The target is a protein-tyrosine-phosphatase from Bernardetia.

Target sequence: MKTRIFWINKNLAIMPKPNSDDFLEEDIINFANQKVGILVSLLTKEENFDLGLQNEESICQKYSIDFISFPIIDRSVPTNKQNIQIRELAKKLVKKTKQNKKIIVHCRGGIGRAGMLCSAILIENGISNQEAIKKISEARNLKIPDTEEQKEWIMNY

Starting minibinder: MSREEAFREYVREEARYYIDNEKELEQQVEFIMNNPEEREYYEFQFFQYQLRQRRRRRRRRRKAA

This is the structural model for those sequences.
Amino acid sequence: MKTRIFWINKNLAIMPKPNSDDFLEEDIINFANQKVGILVSLLTKEENFDLGLQNEESICQKYSIDFISFPIIDRSVPTNKQNIQIRELAKKLVKKTKQNKKIIVHCRGGIGRAGMLCSAILIENGISNQEAIKKISEARNLKIPDTEEQKEWIMNY
Amino acid sequence: MSREEAFREYVREEARYYIDNEKELEQQVEFIMNNPEEREYYEFQFFQYQLRQRRRRRRRRRKAA
């Protein structure tokens, strides 16, 4: 069973964590078959181990998918130091989408942390903060993000 | 507890990661349990979770021995 990918637009998707352990490679093959060039994980190292995702980067490399790790604590926002880093990441990813690269952003649930980065990407691409939340929530078929703190982070981006 | 009860509890705990309100949480659990596509997805996630828990129990038993 393949993990469901929720496409926000042609080049950007949000999703929950991929399948774990022996089932992870089938998900990554599916990403490659859909021409995904970049997979962004917002999971912490502890979550990667606990969820059976420790091989995610190596398997992405096997299938020529660029893997980006940007750990954010679950149900939290980027730290003050991370705020500069995440803005730079969002600008880089917008540039990649303009080069027609397909990007998947995931965390555990594909709602809170992934909602924040996907919002940042849309905002850097010229979409208003409020419209970014609306578009991502429609694609995910769930209200994003997880917490009021995360919603404020998006609105203050 | 029965397999069905354990699965429902698994679904509830997964939904707790993104739903704080208990009424909304139970609505989401009921939706998942009664929607065939959602249920099939979560059954596979539950299977994977059970495999990870079995590996953790095996490691603890070997270390203790």
């Amino acid at each position: 069973m393949k993990t469901r990918i929720f496409w926000i637009n042609k080049n950007l998707a949000i999703m929950p964590k991929p399948n774990s352990d022996d089932f992870l490679e089938e998900d990554i093959i599916n990403f490659a078959n859909q021409k995904v060039g970049i997979l962004v994980s917002l999971l912490t190292k502890e979550e990667n181990f606990d969820l059976g995702l420790q091989n995610e980067e190596s398997i992405c490399q096997k299938y020529s998918i660029d893997f980006i790790s940007f750990p954010i604590i679950d149900r939290s926002v980027p730290t003050n130091k991370q705020n500069i880093q995440i803005r730079e990441l969002a600008k880089k990813l917008v540039k990649k989408t303009k080069q027609n690269k397909k990007i998947i952003v995931h965390c555990r649930g594909g709602i809170g942390r992934a909602g924040m980065l996907c919002s940042a990407i849309l905002i850097e691409n010229g979409i208003s903060n409020q419209e970014a939340i609306k578009k991502i929530s429609e694609a995910r078929n769930l209200k994003i993000p997880d917490t009021e703190e995360q919603k404020e982070w998006i609105m203050n981006y | 507890m029965s397999r069905e009860e354990a699965f429902r509890e698994y679904v509830r705990e997964e939904a707790r990661y993104y739903i704080d309100n208990e009424k909304e949480l139970e609505q989401q659990v009921e939706f998942i349990m009664n929607n065939p596509e959602e249920r099939e997805y979560y059954e596979f996630q539950f299977f994977q979770y059970q495999l990870r828990q079995r590996r953790r129990r095996r490691r603890r038993r070997r270390k203790a021995a």

Nothing here rests on binding measurements; every structure and every outcome is a computed prediction.

## Round 1: E14M/R56T

In the starting design, our first baseline, binder E14 on helix 1 forms a salt bridge with target R108. Binder R56, on helix 3, forms one with target D50 and hydrogen-bonds to its backbone.

With the binder modified by E14M/R56T, its predicted affinity falls. Neither M14 nor T56 keeps a steady hold on the target. Uncharged side chains cannot replace the ion pairs, which probably explains the loss, though we cannot apportion it between the mutations.

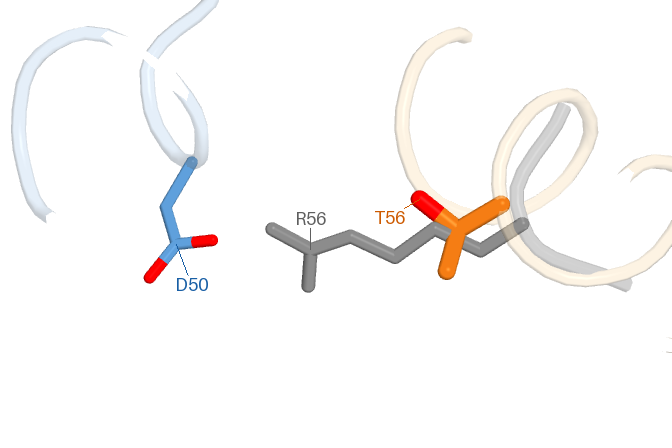
R56T beside target D50, with the old side chain in gray, the new one in orange and target residues in blue. Throughout, dashed lines are the polar contacts of just the one model drawn; some don't hold up in repeat predictions, and the text doesn't count them.

## Round 2: Y41H/R56D

Both positions lie on helix 3, where binder Y41 rests against target M1 and binder R56 pairs with target D50.

Set against the baseline, Y41H/R56D is predicted to bind worse. H41 only grazes target T3 and P16, and D56 has no lasting partner. A smaller ring may cover less surface, and an aspartate is a poor match for the acidic D50; either could be responsible.

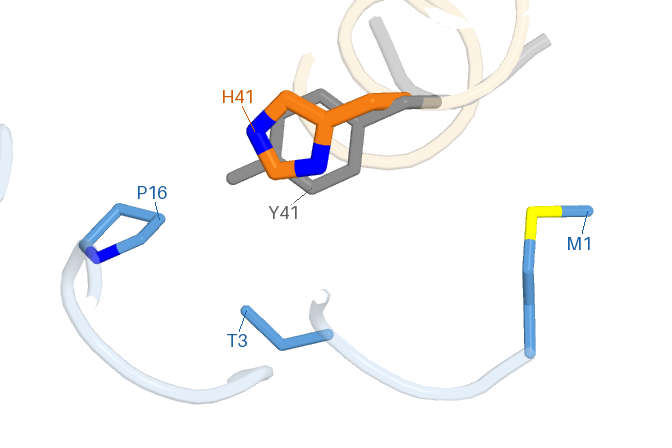
Y41H with target M1, T3 and P16.

## Round 3: Q28Y

Binder Q28, on helix 2, has no steady contact with the target.

The predicted outcome of Q28Y is a loss of binding. Y28 finds no partner either, but contacts shift elsewhere. Binder Y17 gains a hydrogen bond to target R108, while the salt bridges from binder E38 to target R4 and from binder R55 to target D21 disappear. Any cost seems indirect, since the contacts at position 28 do not explain it.

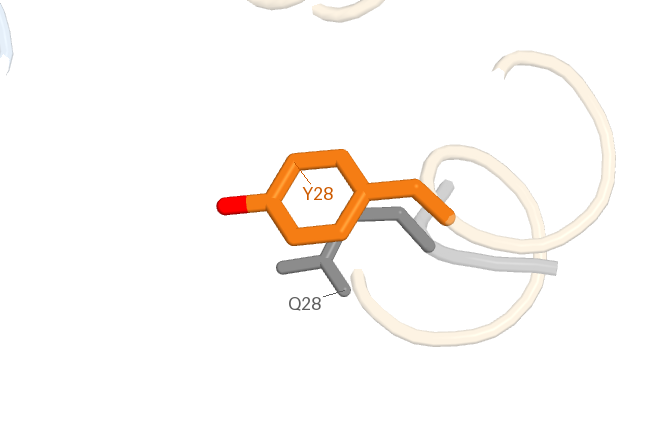
Q28Y, with no target residue near enough to be drawn.

## Round 4: Y17E/R56E

On helix 1, binder Y17 lies against target R108 and makes a backbone hydrogen bond to target R75. Binder R56 is paired with target D50.

The Y17E/R56E variant should bind less tightly than the baseline. E17 still touches R108 but brings a negative charge close to target D74, and E56 loses hold of D50. Repulsion is plausible at both sites. Each replacement of R56 has come with another mutation, so its own contribution remains uncertain.

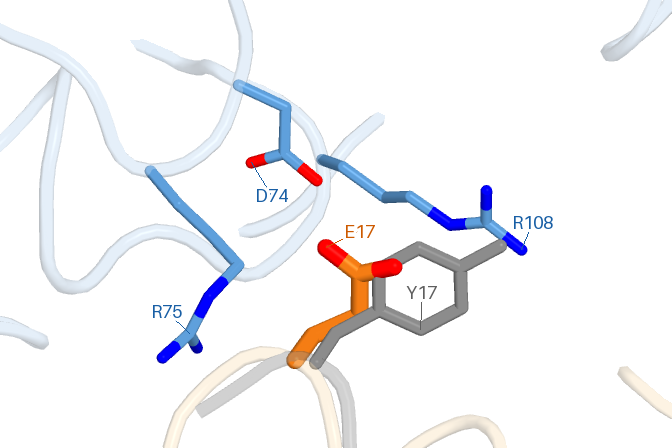
Y17E with target D74, R75 and R108.

## Round 5: F44L/F47D

Binder F44 and F47, on helix 3, both press against target F23, and F44 also touches target M1 and N19.

Grafting F44L/F47D onto the baseline greatly loosens its predicted grip. The binder can no longer be placed reliably on the target, so there are no new contacts to read. Shrinking one aromatic side chain and swapping the other for a charge likely disrupts the hydrophobic cluster around F23.

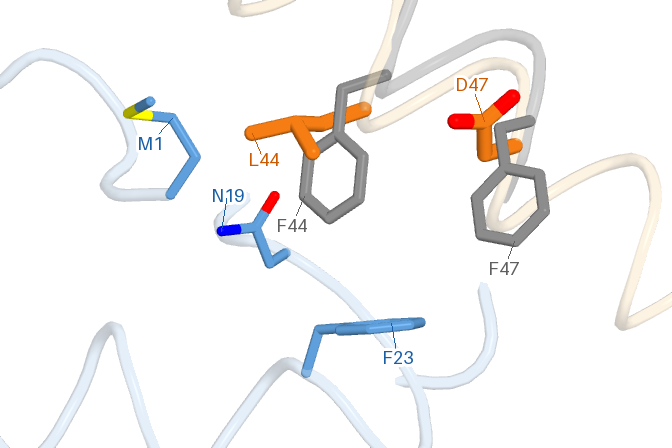
F44L/F47D with target M1, N19 and F23.

## Round 6: Y17H/Q28Y

Binder Y17 contacts target R75 and R108, while binder Q28 has no steady partner.

Y17H/Q28Y makes predicted binding stronger, and the pair becomes the new baseline. H17 nestles against target D74 and R108 and hydrogen-bonds to both, and Y28 now reaches target L142. Histidine can donate and accept hydrogen bonds, which may suit a spot between an acid and a base.

Since Q28Y alone was unfavorable, adding Y17H is what turns the result around. Y17H is not tested alone, however, so the gain may need both mutations.

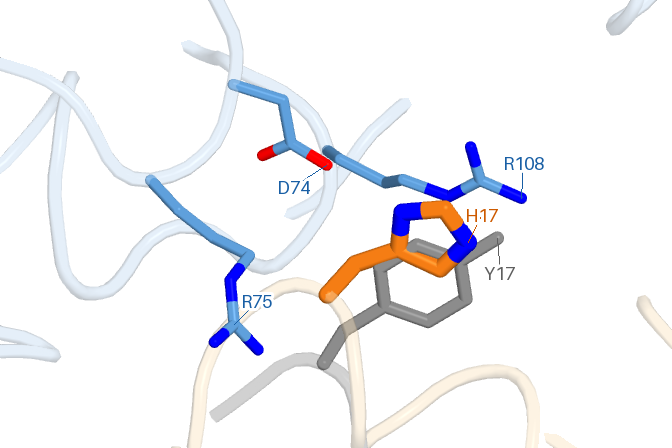
Y17H with target D74, R75 and R108.

## Round 7: R16Q

In the new baseline, binder R16 on helix 1 makes a backbone hydrogen bond to target R75.

When R16Q is introduced, predicted affinity holds steady, and the baseline stays. Q16 makes the same bond. A contact made through the main chain can survive a change of side chain, which probably explains the tolerance.

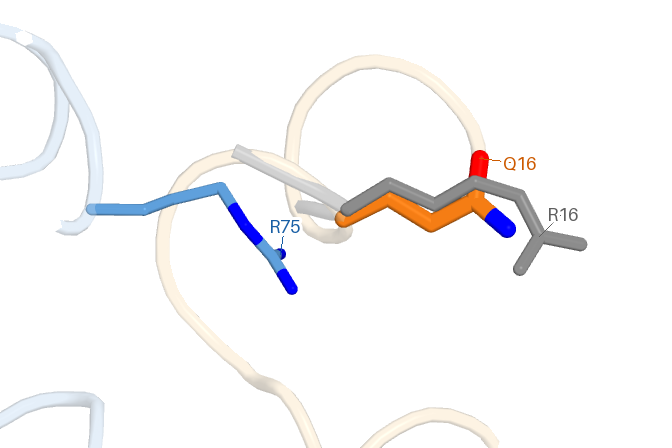
R16Q with target R75.

## Round 8: D20S

Binder D20, in the loop after helix 1, forms a salt bridge with target R75 and touches target T147.

Compared with the baseline, D20S is predicted to bind better, and it is carried forward. Binder S20 hydrogen-bonds to target R75 and D146, and its backbone also bonds to D146. A small, neutral hydroxyl can probably serve both the basic and the acidic neighbor, whereas aspartate attracts one and repels the other. A salt bridge is not always a position's best option.

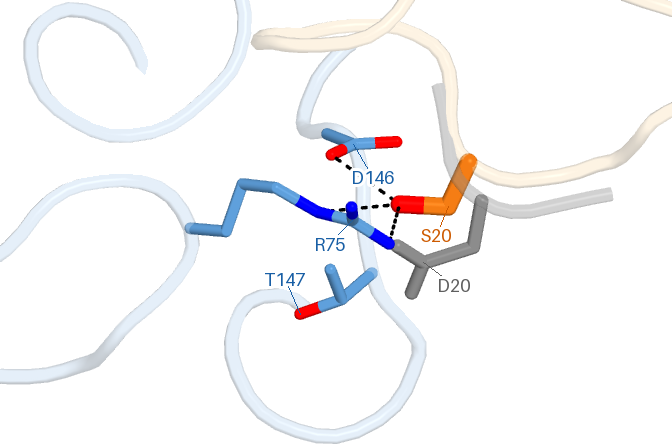
D20S with target R75, D146 and T147.

## Round 9: Y28H

Binder Y28 leans on target L142.

For engagement of the target, Y28H is a predicted loss. H28 still touches L142, but binder S20 loses its hydrogen bonds to target D146, and binder E14 fits less closely against target R108. The smaller, more polar ring may be a poorer partner for leucine and may seat the nearby loop less well.

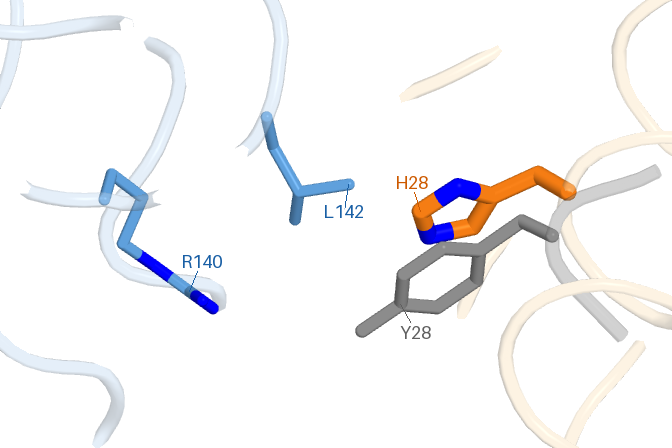
Y28H with target R140 and L142.

## Round 10: R55K

Binder R55, toward the end of helix 3, forms a salt bridge with target D22.

The R55K variant should bind about as well as the baseline, and it is not adopted. K55 keeps the positive charge but has no steady contact. The bridge apparently adds little, perhaps because water competes well for exposed charges.

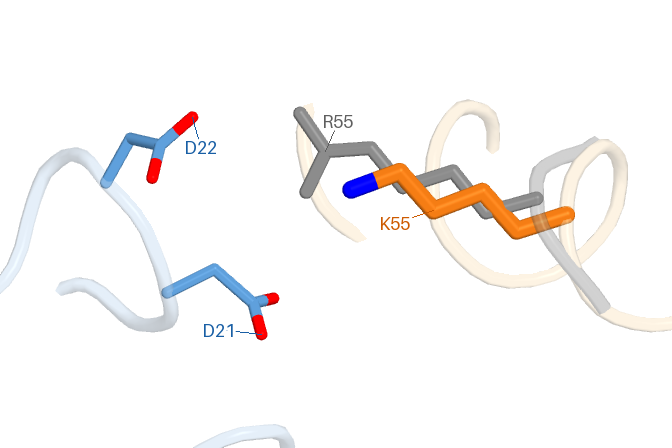
R55K with target D21 and D22.

## Round 11: Y28N/R52Q

Binder Y28 covers target L142. Binder R52, on helix 3, forms a salt bridge with target D21, lies against target L51, and hydrogen-bonds to target S20 and the backbone of target D50 and L51.

Adding Y28N/R52Q sharply loosens the modelled grip. N28 loses touch with the target. Q52 hydrogen-bonds to target S20 and D21 but lacks the charge and the reach to the D50 region. Two separate patches are thus affected, and both may contribute.

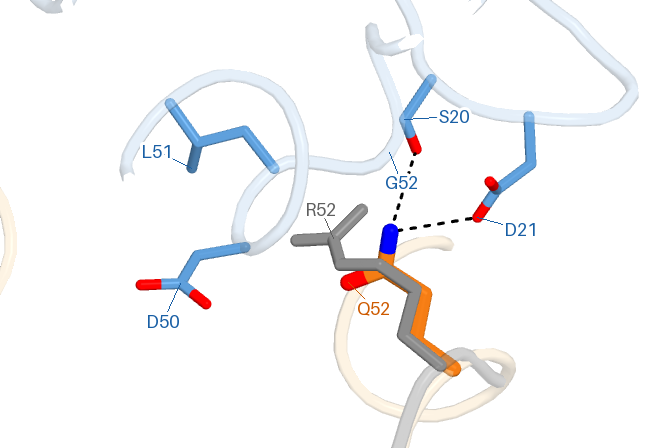
R52Q with target S20, D21, D50, L51 and G52.

## Round 12: E38R

Binder E38, early in helix 3, forms a salt bridge with target R4.

E38R makes predicted binding much weaker. R38 places a positive charge near R4, and neighboring contacts go too: binder E37 loses R4, and binder Y41 loses target P16. Turning attraction into repulsion likely unseats this end of the helix.

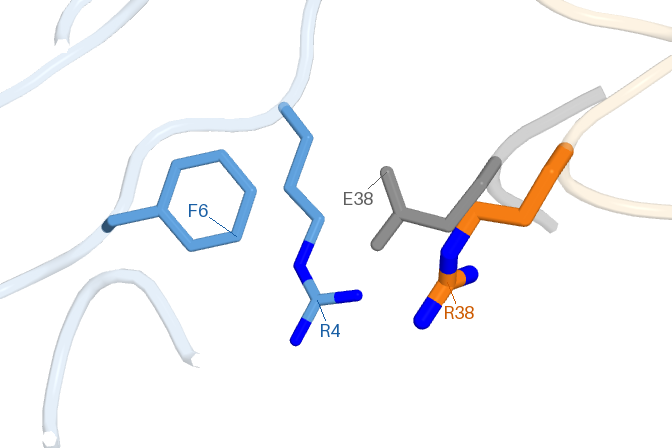
E38R with target R4 and F6.

## Round 13: E37R

The adjacent binder residue, E37, also lies against target R4 and forms a salt bridge with it.

With E37R in place, predicted affinity is essentially unchanged, and the baseline stands. R37 still touches R4 despite their like charges. The contacts alone do not explain the contrast with E38R, but together the rounds suggest that E38 is the important partner for R4.

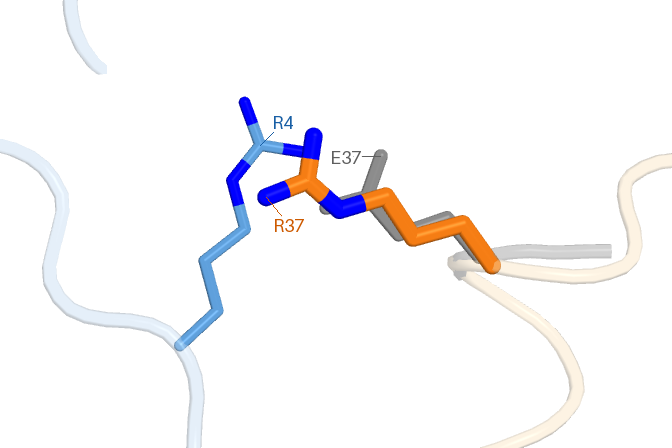
E37R with target R4.

## Round 14: R16N

In the current baseline, binder R16 only brushes target R75.

R16N comes out equivalent to the baseline in predicted binding and is set aside. N16 hydrogen-bonds to R75 through both backbone and side chain, with no evident benefit. As with R16Q, the identity of this side chain seems to matter little.

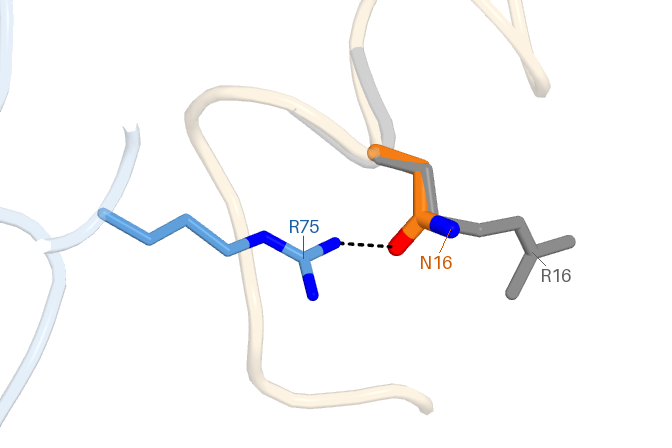
R16N with target R75.

## Round 15: Q48R

Binder Q48, in the middle of helix 3, fits against target N19 and F23. It hydrogen-bonds to N19 and to the side chain and backbone of target S20.

The predicted result of Q48R is a large loss of binding. R48 forms a salt bridge with target D21 but gives up the glutamine's contacts, and distant ones weaken too, including that of binder S20 with target R75. Arginine is probably too long for this site and cannot reproduce the amide's mix of donor and acceptor.

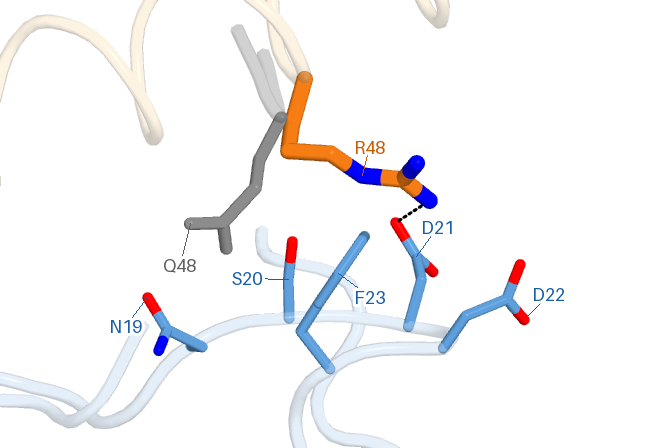
Q48R with target N19, S20, D21, D22 and F23.

## Round 16: Y41E/Q45M

Binder Y41 now sits against target T3 and P16 and hydrogen-bonds to the backbone of target K17. Binder Q45, a helical turn away, also hydrogen-bonds to K17.

The Y41E/Q45M variant is expected to bind less tightly than the baseline. E41 touches target M1 and pairs with target R4, while binder E37 loses that arginine. M45 only skims K17. The new ion pair apparently cannot make up for the lost ring and hydrogen bonds, though the mutations are not separated.

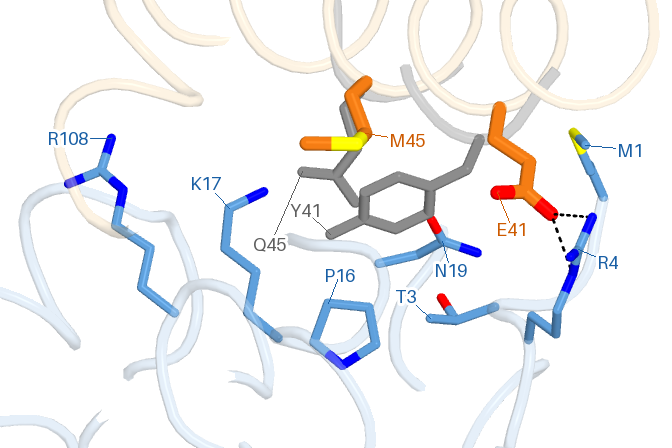
Y41E/Q45M with target M1, T3, R4, P16, K17, N19 and R108.

## Round 17: Y28F/E37N

Binder Y28 contacts target L142, and binder E37 pairs with target R4.

Grafting Y28F/E37N onto the baseline leaves its predicted grip about the same, so neither mutation is kept. F28 maintains the L142 contact, suggesting that the ring matters more than the hydroxyl. N37 has no steady partner, consistent with the tolerance seen for E37R.

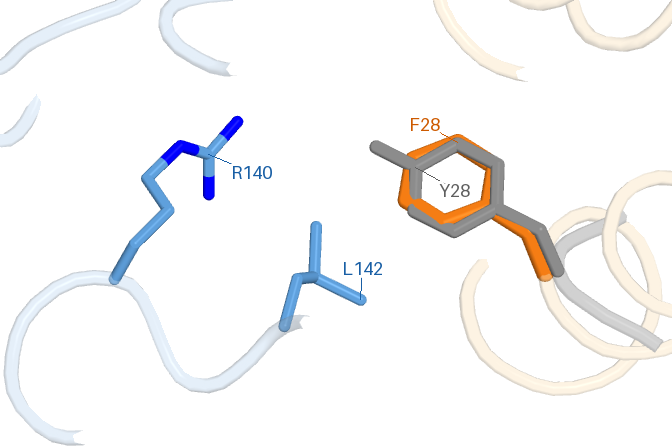
Y28F with target R140 and L142.

## The final design

The best design overall is the round 8 baseline, carrying Y17H/D20S/Q28Y. It is predicted to bind far better than the starting design, with a confidently modelled interface.

Final sequence: MSREEAFREYVREEARHYISNEKELEQYVEFIMNNPEEREYYEFQFFQYQLRQRRRRRRRRRKAA

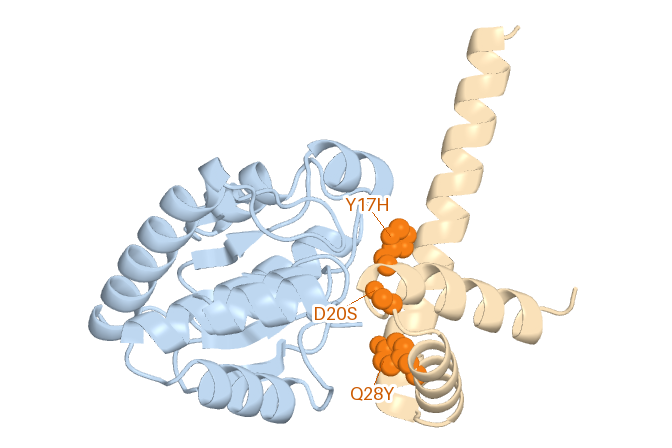
The final complex, with the target in pale blue, the binder in pale orange and the side chains that differ from the start as orange spheres.

## What this target wants

Along helix 3, the predictions favor glutamine at binder position 48 for target N19 and S20, and an acid at 38 for target R4. Single mutations give these the clearest support. Paired mutations also argue for keeping binder F44 and F47 around target F23, Y41 and Q45 near target K17, and R52 and R56 facing target D21 and D50.

Across helices 1 and 2 and their connecting loop, the predictions favor histidine at binder position 17, between target D74 and R108, and serine at 20, between target R75 and D146. Alongside these, tyrosine or phenylalanine at 28 suits target L142, although tyrosine alone did not help. Binder E14 appears worth keeping for target R108. Binder positions 16, 37 and 55 tolerate the substitutions tried.

The predictions disfavor a positive charge at binder position 38 and, less certainly, acids at 17 or 56. They also warn against disrupting the aromatic cluster around target F23, or trading a close-fitting hydrogen-bond network for a new salt bridge.